# Substitutions in a minibinder against uroporphyrin-III C-methyltransferase

The target is uroporphyrin-III C-methyltransferase from Alphaproteobacteria.

Target sequence: MPPARPPIPDTPGERIRVKRIYRAARVSDGKRILVDRLWPRGVAKDRARLFDWCKDIAPSDTLRHWFHANPDQWQDFSTRYRAELATREDLVCELAGYAQGDVVTLLYASKDEEHNNAVVLRDCLRRWLEREGKNDRPT

Starting minibinder sequence: GEEEMKETLRRLLRKYGVDYEKVKKAVEKYGLPRVLIKNSEQAAKLLDVQREFRQETGNSGKFSKLLKEVLNE

Predicted starting complex, target first:
């Protein structure tokens, strides 16, 4: 008998997705993790179906306020957020770890689906998984 | 301080039934990042411990340091 559930992608990086929190929750979202610092307006906690709210992985308040004032400076935001993530290796490793057996959907509230913190975080997690997956025998 | 966080960590490791010797050996052989990203029973337990540790202590940056210290006691 074929499996009753759809398979998850074989590559751990492909298991990491981004999704606006205001879109309907789906079973296929797997572990739903909110990665914004502020709770999204109009969303009831018991209806968000979150696995976790990992607010400490979100951009700092300083960076968030700066980007709100400078929304056209996507590249600079991306560079600065990646620098913040480099100081949060325990959290990055935790989130990457969830992708070994499940889909991980990073949730965000921004209306800008192309230029937001979850997109930068997804790319960071994918690179982390690629690096750690290349060597089965660390020296 | 760190002593309270270590006590929280020990309690959570017991709660989830983490096998200290298996995890200690795996961390020595592969390093903690690779242990946490393995699709294995002990990796899943450690991720649960890490999440709950962070939620209880409010600390998101000391898990790996303190875990290694506790495993070597």

All structures and binding outcomes here are predicted by computation, and none has been measured in the laboratory.

1. What does Y30A, in the binder's second helix, do to binding? Predicted binding is essentially unchanged. Tyr30 only grazes the target's Pro138, and alanine makes no lasting contact, so the aromatic ring appears to contribute little. The starting design remains the parent sequence.

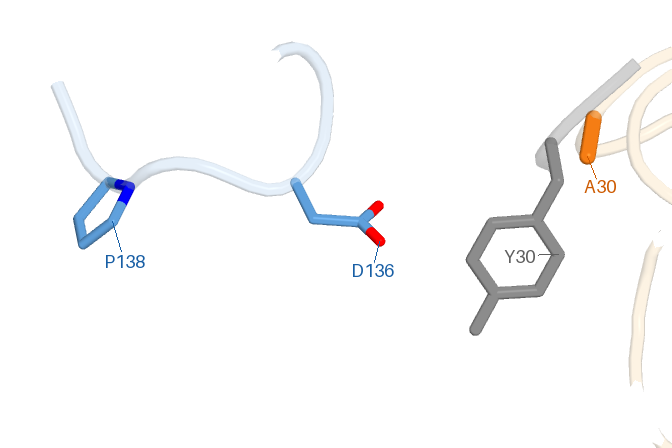
Y30A near target Asp136 and Pro138, with the old side chain in gray, the new one in orange and the target's residues in blue. Here and below, any dashes link polar atoms that lie close in one sampled model; the discussion ignores those that don't recur across predictions.

2. What follows from S60G, in the loop between the binder's fourth and fifth helices? The modelled interaction gets much weaker. Ser60 rests against target Asp56 and Leu91, whereas glycine merely brushes Asp90. Hydrogen bonds to that aspartate from the binder's Phe63 backbone and from Ser64 also disappear. Glycine may loosen the loop that positions the fifth helix, and the substitution is dropped.

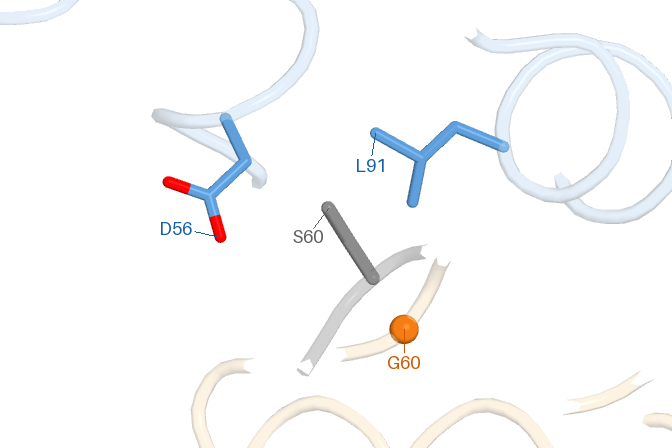
S60G beside target Asp56 and Leu91.

3. How does I37L/K38R, where the binder's third helix runs into a loop, compare with the parent sequence? Its predicted affinity is higher. Like isoleucine, Leu37 lies against target Ala96 and Glu132 and hydrogen-bonds through its backbone to Gln100, though it no longer packs against that glutamine. Lys38 skims Gln100, while Arg38 has no settled partner, and the binder's Pro33 loses contact with target Trp128. These contacts do not explain the gain, and neither substitution can be credited alone. This design becomes the parent sequence.

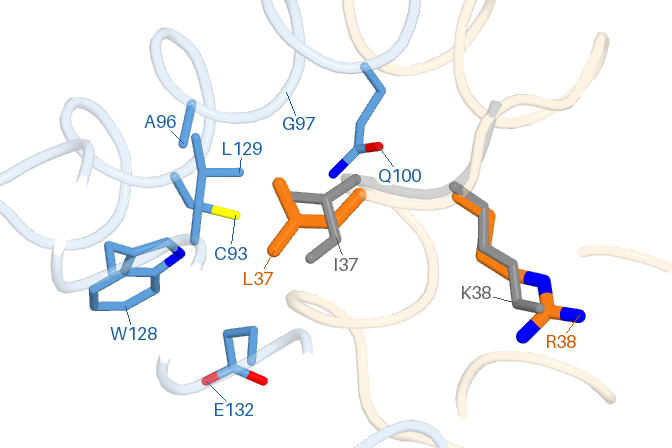
I37L/K38R with target Ala96, Gln100, Trp128 and Glu132 among the surrounding residues.

4. What is the effect of L32F/P33K/L47R/S64R, spread over the binder's third, fourth and fifth helices? The combination is predicted to strengthen binding. Phe32 reaches target Asp90, where leucine had no steady contact. Pro33 only grazed the surface, but Lys33 lies along target Cys93 and Trp128 and forms a salt bridge with Glu89. Arg47 keeps leucine's contacts with target Glu94, Gly97 and Tyr98 and adds a hydrogen bond to the Gly97 backbone. Arg64 replaces serine's hydrogen bonds to Asp90 with a salt bridge.

Elsewhere, binder Leu36 gains contact with Asp90, Leu37 with Leu129, and Gln50 hydrogen-bonds to Glu94, while binder Ser60 leaves Leu91 and Phe63 loses its backbone bond to Asp90. Added positive charge plausibly suits this acidic target helix, although the individual contributions cannot be separated. All four substitutions enter the parent sequence.

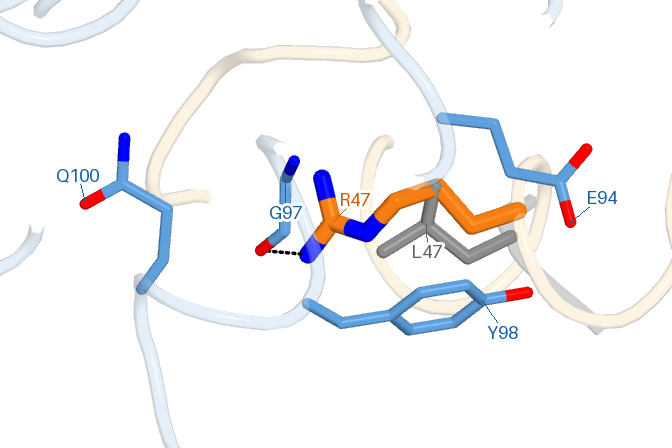
L47R beside target Glu94, Gly97, Tyr98 and Gln100.

5. What happens with R34Q/R51W, in the binder's third and fourth helices? Predicted binding is reduced. Gln34 still touches target Glu132 but cannot form arginine's salt bridge. Arg51 lies against target Phe51 and Asp52, and tryptophan retains only Phe51. Binder Phe32 also leaves Asp90, and Lys33 packs less against Glu89 and Cys93. In exchange, binder Ser60 and Phe63 recover their earlier contacts and Arg64 pairs with Glu89. Removing positive charge beside acidic residues is a likely cost, though either substitution could be responsible. Neither is kept.

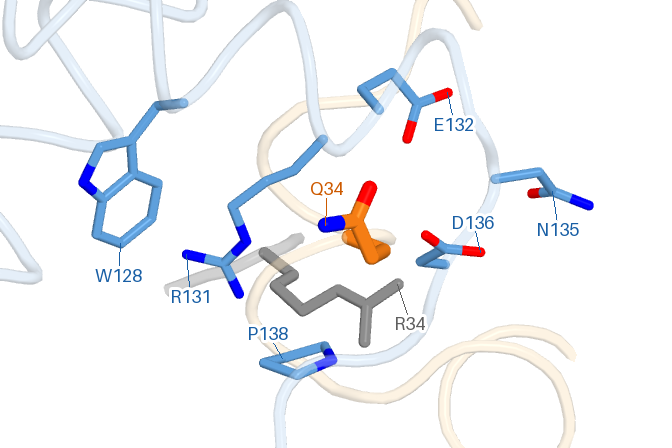
R34Q near target Trp128, Glu132 and Asn135.

6. How does the binder fare with L36Q/L37G in its third helix, S40Y in the following loop and R47H in its fourth helix, all together? It scores far below the parent sequence in predicted binding. No reliable bound arrangement emerges, so only the old contacts can guide an explanation. Leu36 covers target Asp90 and Cys93, Leu37 sits among Ala96, Trp128, Leu129 and Glu132, and Arg47 reaches the Gly97 backbone, while Ser40 has no regular partner. Losing both leucines probably strips away important nonpolar surface, but the other substitutions may contribute. The parent sequence stands.

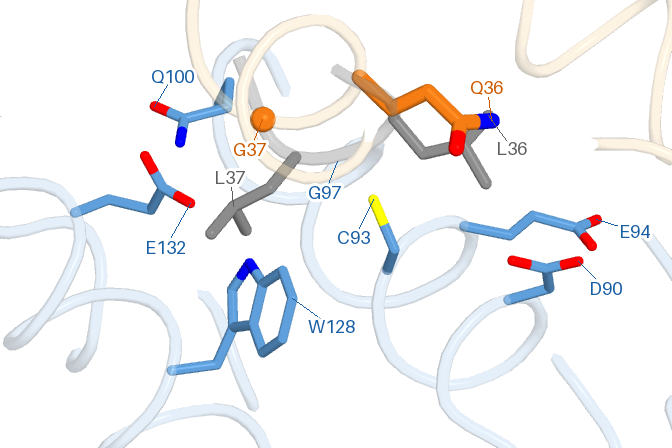
L36Q and L37G with target Asp90, Cys93, Trp128 and Glu132 nearby.

7. Does L36I, on its own in the binder's third helix, alter binding? Predicted affinity stays about level. Leucine contacts target Asp90 and Cys93, isoleucine contacts Cys93 and Glu94, and binder Gln50 loses its hydrogen bond to Glu94. The site seems to accept a differently branched aliphatic side chain that still covers Cys93. Leu36 is retained.

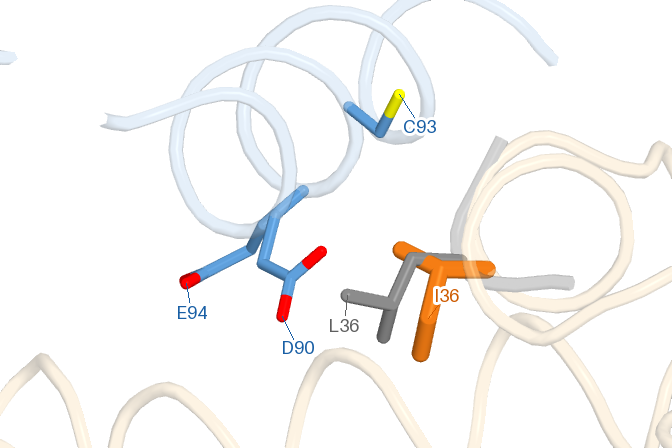
L36I facing target Asp90, Cys93 and Glu94.

8. What comes of R47K/R64Q, in the binder's fourth and fifth helices? Predicted affinity is much lower, and the binder cannot be placed on the target with confidence. In the parent sequence, Arg47 spans target Glu94, Gly97 and Tyr98, and Arg64 pairs with Asp90. Lysine keeps the charge but lacks arginine's broad, hydrogen-bonding end group, and glutamine cannot make a salt bridge. Either loss might matter, yet earlier designs dock with leucine and serine here, so neither arginine is strictly required. The pair is discarded.

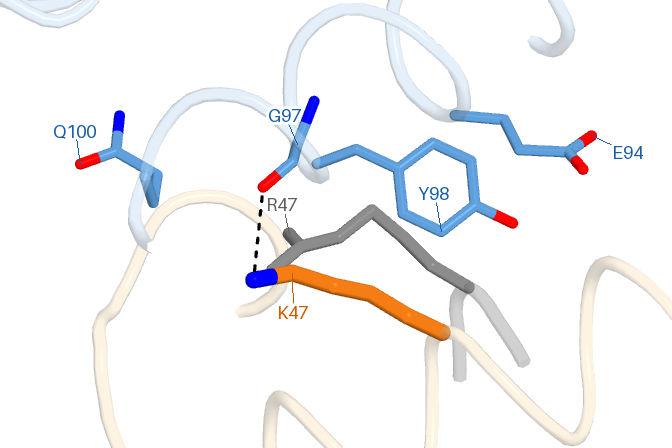
R47K beside target Glu94, Gly97 and Tyr98.

9. What results from K29R/L36H/R51G/R54K, across the binder's second, third and fourth helices? This design is predicted to weaken binding greatly, and it yields no trustworthy complex. Lys29 has no steady contact to lose, but Leu36 covers target Cys93 and Arg51 lies against Phe51 and Asp52. Arg54 forms salt bridges with target Asp52 and Glu94 while resting on Leu91. Histidine is more polar than leucine, glycine removes a side chain and tends to destabilize helices, and lysine may span the acids less well. The damage cannot be assigned to any one substitution, and none is carried forward.

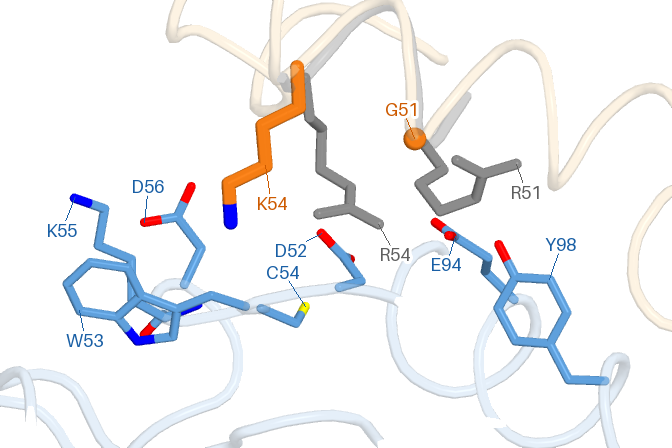
R51G and R54K, with the variant laid onto the parent sequence's pose, near target Asp52, Asp56 and Glu94.

10. What about K29Q alone, in the binder's second helix? The modelled interaction is about as strong as before. Lysine has no persistent target contact, and glutamine only brushes target Pro138. Like its neighbour at binder position 30, this residue appears peripheral, and the parent sequence keeps Lys29.

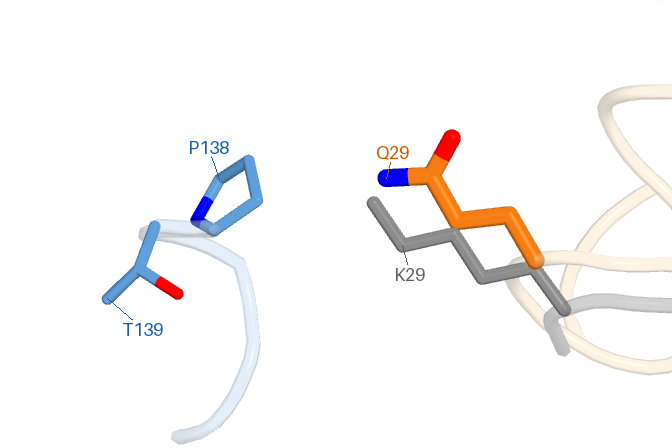
K29Q near target Pro138 and Thr139.

11. How does L36V/D48E, in the binder's third and fourth helices, affect the interaction? It leaves predicted binding much the same. Val36 behaves like isoleucine, holding on to target Cys93 and trading Asp90 for Glu94, and binder Gln50 again loses its hydrogen bond to Glu94. Asp48 skims target Tyr98, and the longer glutamate also skims Phe51. Both substitutions preserve the side chain's chemical character, which may be why they are tolerated. They are not adopted.

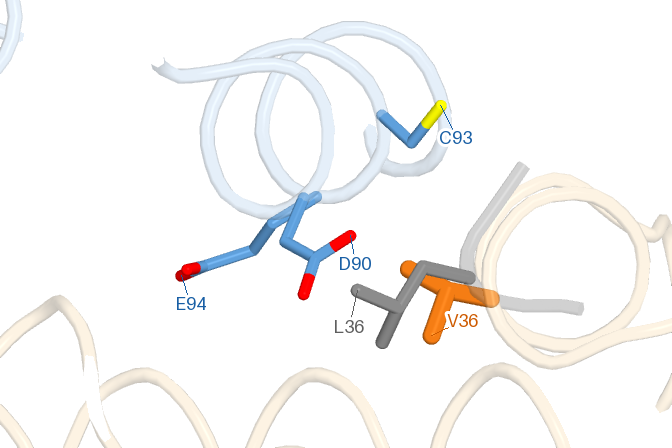
L36V facing target Asp90, Cys93 and Glu94.

12. What does Q50M do in the binder's fourth helix? Predicted binding is improved. Glutamine touches and hydrogen-bonds to target Glu94. Methionine gives up that bond but lies against both Asp90 and Glu94, and binder Leu36 now reaches Glu94 too. Acidic side chains have nonpolar stems, and covering them may be worth more here than a polar bond that competes with water. Met50 joins the parent sequence.

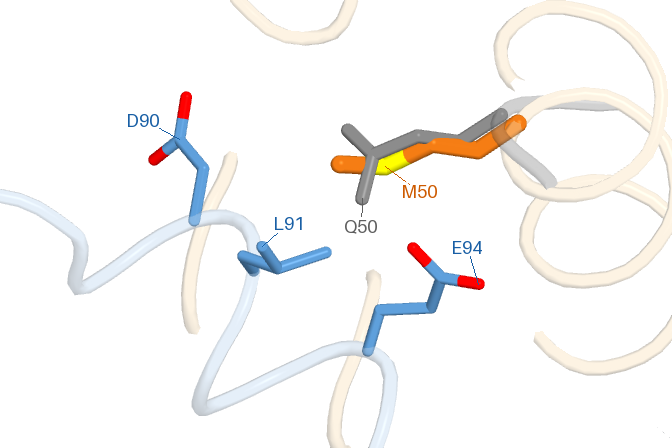
Q50M beside target Asp90, Leu91 and Glu94.

13. What is the consequence of R54E, one turn further along the same binder helix? The modelled interaction becomes far weaker, with no dependable binding position. Arg54 links target Asp52 and Glu94 through salt bridges and lies against Leu91. Glutamate in its place would put a negative charge between those acids, probably turning attraction into repulsion. This lone substitution shows how sensitive the position is, and arginine stays.

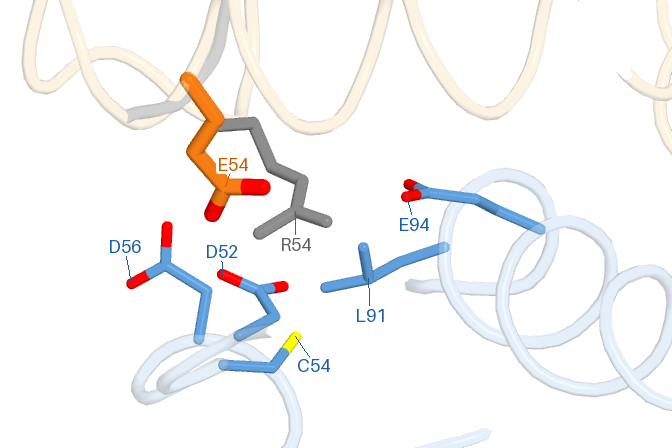
R54E, with the variant laid onto the parent sequence's pose, near target Asp52, Leu91 and Glu94.

14. How does R51I, also in the binder's fourth helix, compare? Its predicted affinity is lower. Isoleucine touches target Phe51 and Asp52 just as arginine does, so the contacts alone do not account for the drop. Arginine's charge may help on this acidic surface even without a salt bridge, which would also fit the designs containing tryptophan or glycine here. The parent sequence keeps Arg51.

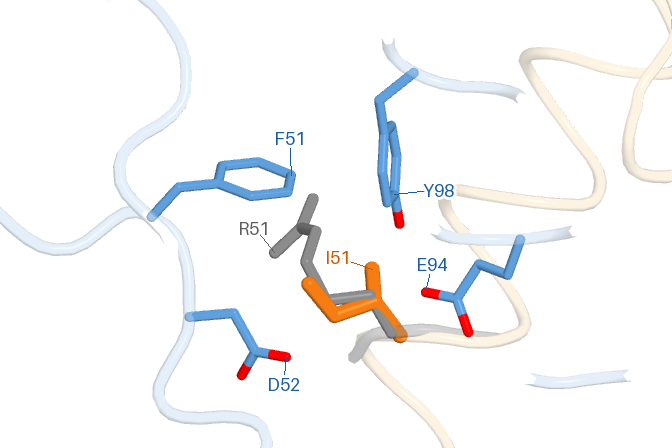
R51I beside target Phe51 and Asp52.

15. What happens when K33S/L37R/R47K/S60W alters the binder's third helix, fourth helix and the loop after it? Predicted binding is sharply reduced, and no credible docked structure results. In the parent sequence, Lys33 pairs with target Glu89, and Leu37 nestles against Ala96, Trp128 and Glu132. Arg47 hydrogen-bonds to the backbone at target Gly97 and Tyr98, and Ser60 to Asp56. The design removes a salt bridge, puts charge in a partly nonpolar site and may crowd the loop. It also shares R47K with design 8, which casts suspicion on that substitution without isolating it. The parent sequence is unchanged.

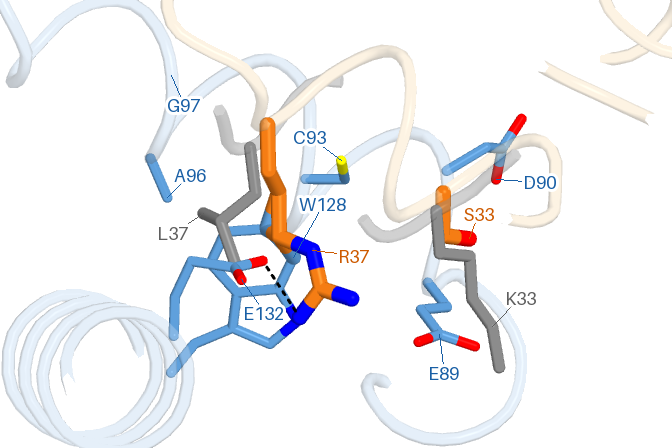
K33S and L37R with target Glu89, Cys93, Ala96, Trp128 and Glu132 nearby.

16. What does R38K/M50F, in the loop after the binder's third helix and in its fourth helix, bring? It makes no clear difference to predicted affinity. Arg38 only grazes target Gln100 and Glu132, whereas lysine forms salt bridges with Glu132 and Asp136. Phe50 adds target Leu91 to methionine's contacts, and binder Arg54 gains Cys54 on the target. However, binder Lys33 leaves Asp90, Arg47 loses its bond to Tyr98, and Ser60 no longer packs against Asp56. Gains and losses may cancel, and the pair is not kept.

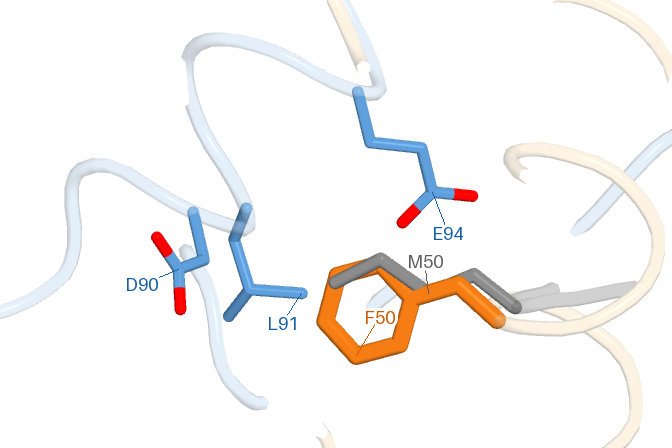
M50F beside target Asp90, Leu91 and Glu94.

The best design overall is design 12, which carries L32F/P33K/I37L/K38R/L47R/Q50M/S64R. Its interface is modelled with confidence, and its predicted binding is far stronger than that of the starting design.

Final sequence: GEEEMKETLRRLLRKYGVDYEKVKKAVEKYGFKRVLLRNSEQAAKLRDVMREFRQETGNSGKFRKLLKEVLNE

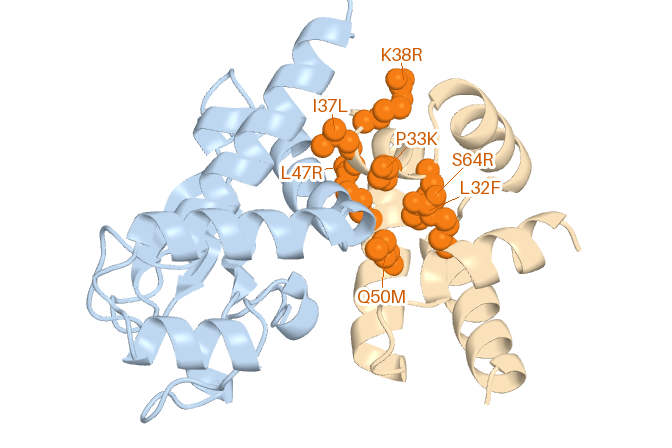
The whole final complex, with the target in pale blue, the binder in pale orange and the side chains that differ from the start as orange spheres.

The predictions favor a binder that meets this target's acidic surface with positive charge. The clearest cases are binder Arg54, between target Asp52 and Glu94, and Arg51, beside Phe51 and Asp52. Binder Lys33, Arg34 and Arg64 pair with target Glu89, Glu132 and Asp90 respectively, and Arg47 reaches the backbone at Gly97 and Tyr98, though these four are only ever changed in combination with others.

The predictions also favor nonpolar side chains along the target helix running from Asp90 to Gln100. Binder position 36 accepts leucine, isoleucine or valine over Cys93, Leu37 fits beside Ala96 and Trp128, and Phe32 covers Asp90. Position 50 does better with methionine than glutamine, and phenylalanine is tolerated there alongside R38K. The binder's loop is best left with a small, polar serine at position 60, next to target Asp56, while positions 29 and 30 appear to matter little.

The substitutions to avoid are an acid at binder position 54, glycine at 60 and isoleucine at 51, each predicted to weaken binding on its own. Polar residues at 36, glycine or arginine at 37, and lysine or histidine at 47 also deserve caution, since they appear only in combinations with much weaker predicted binding.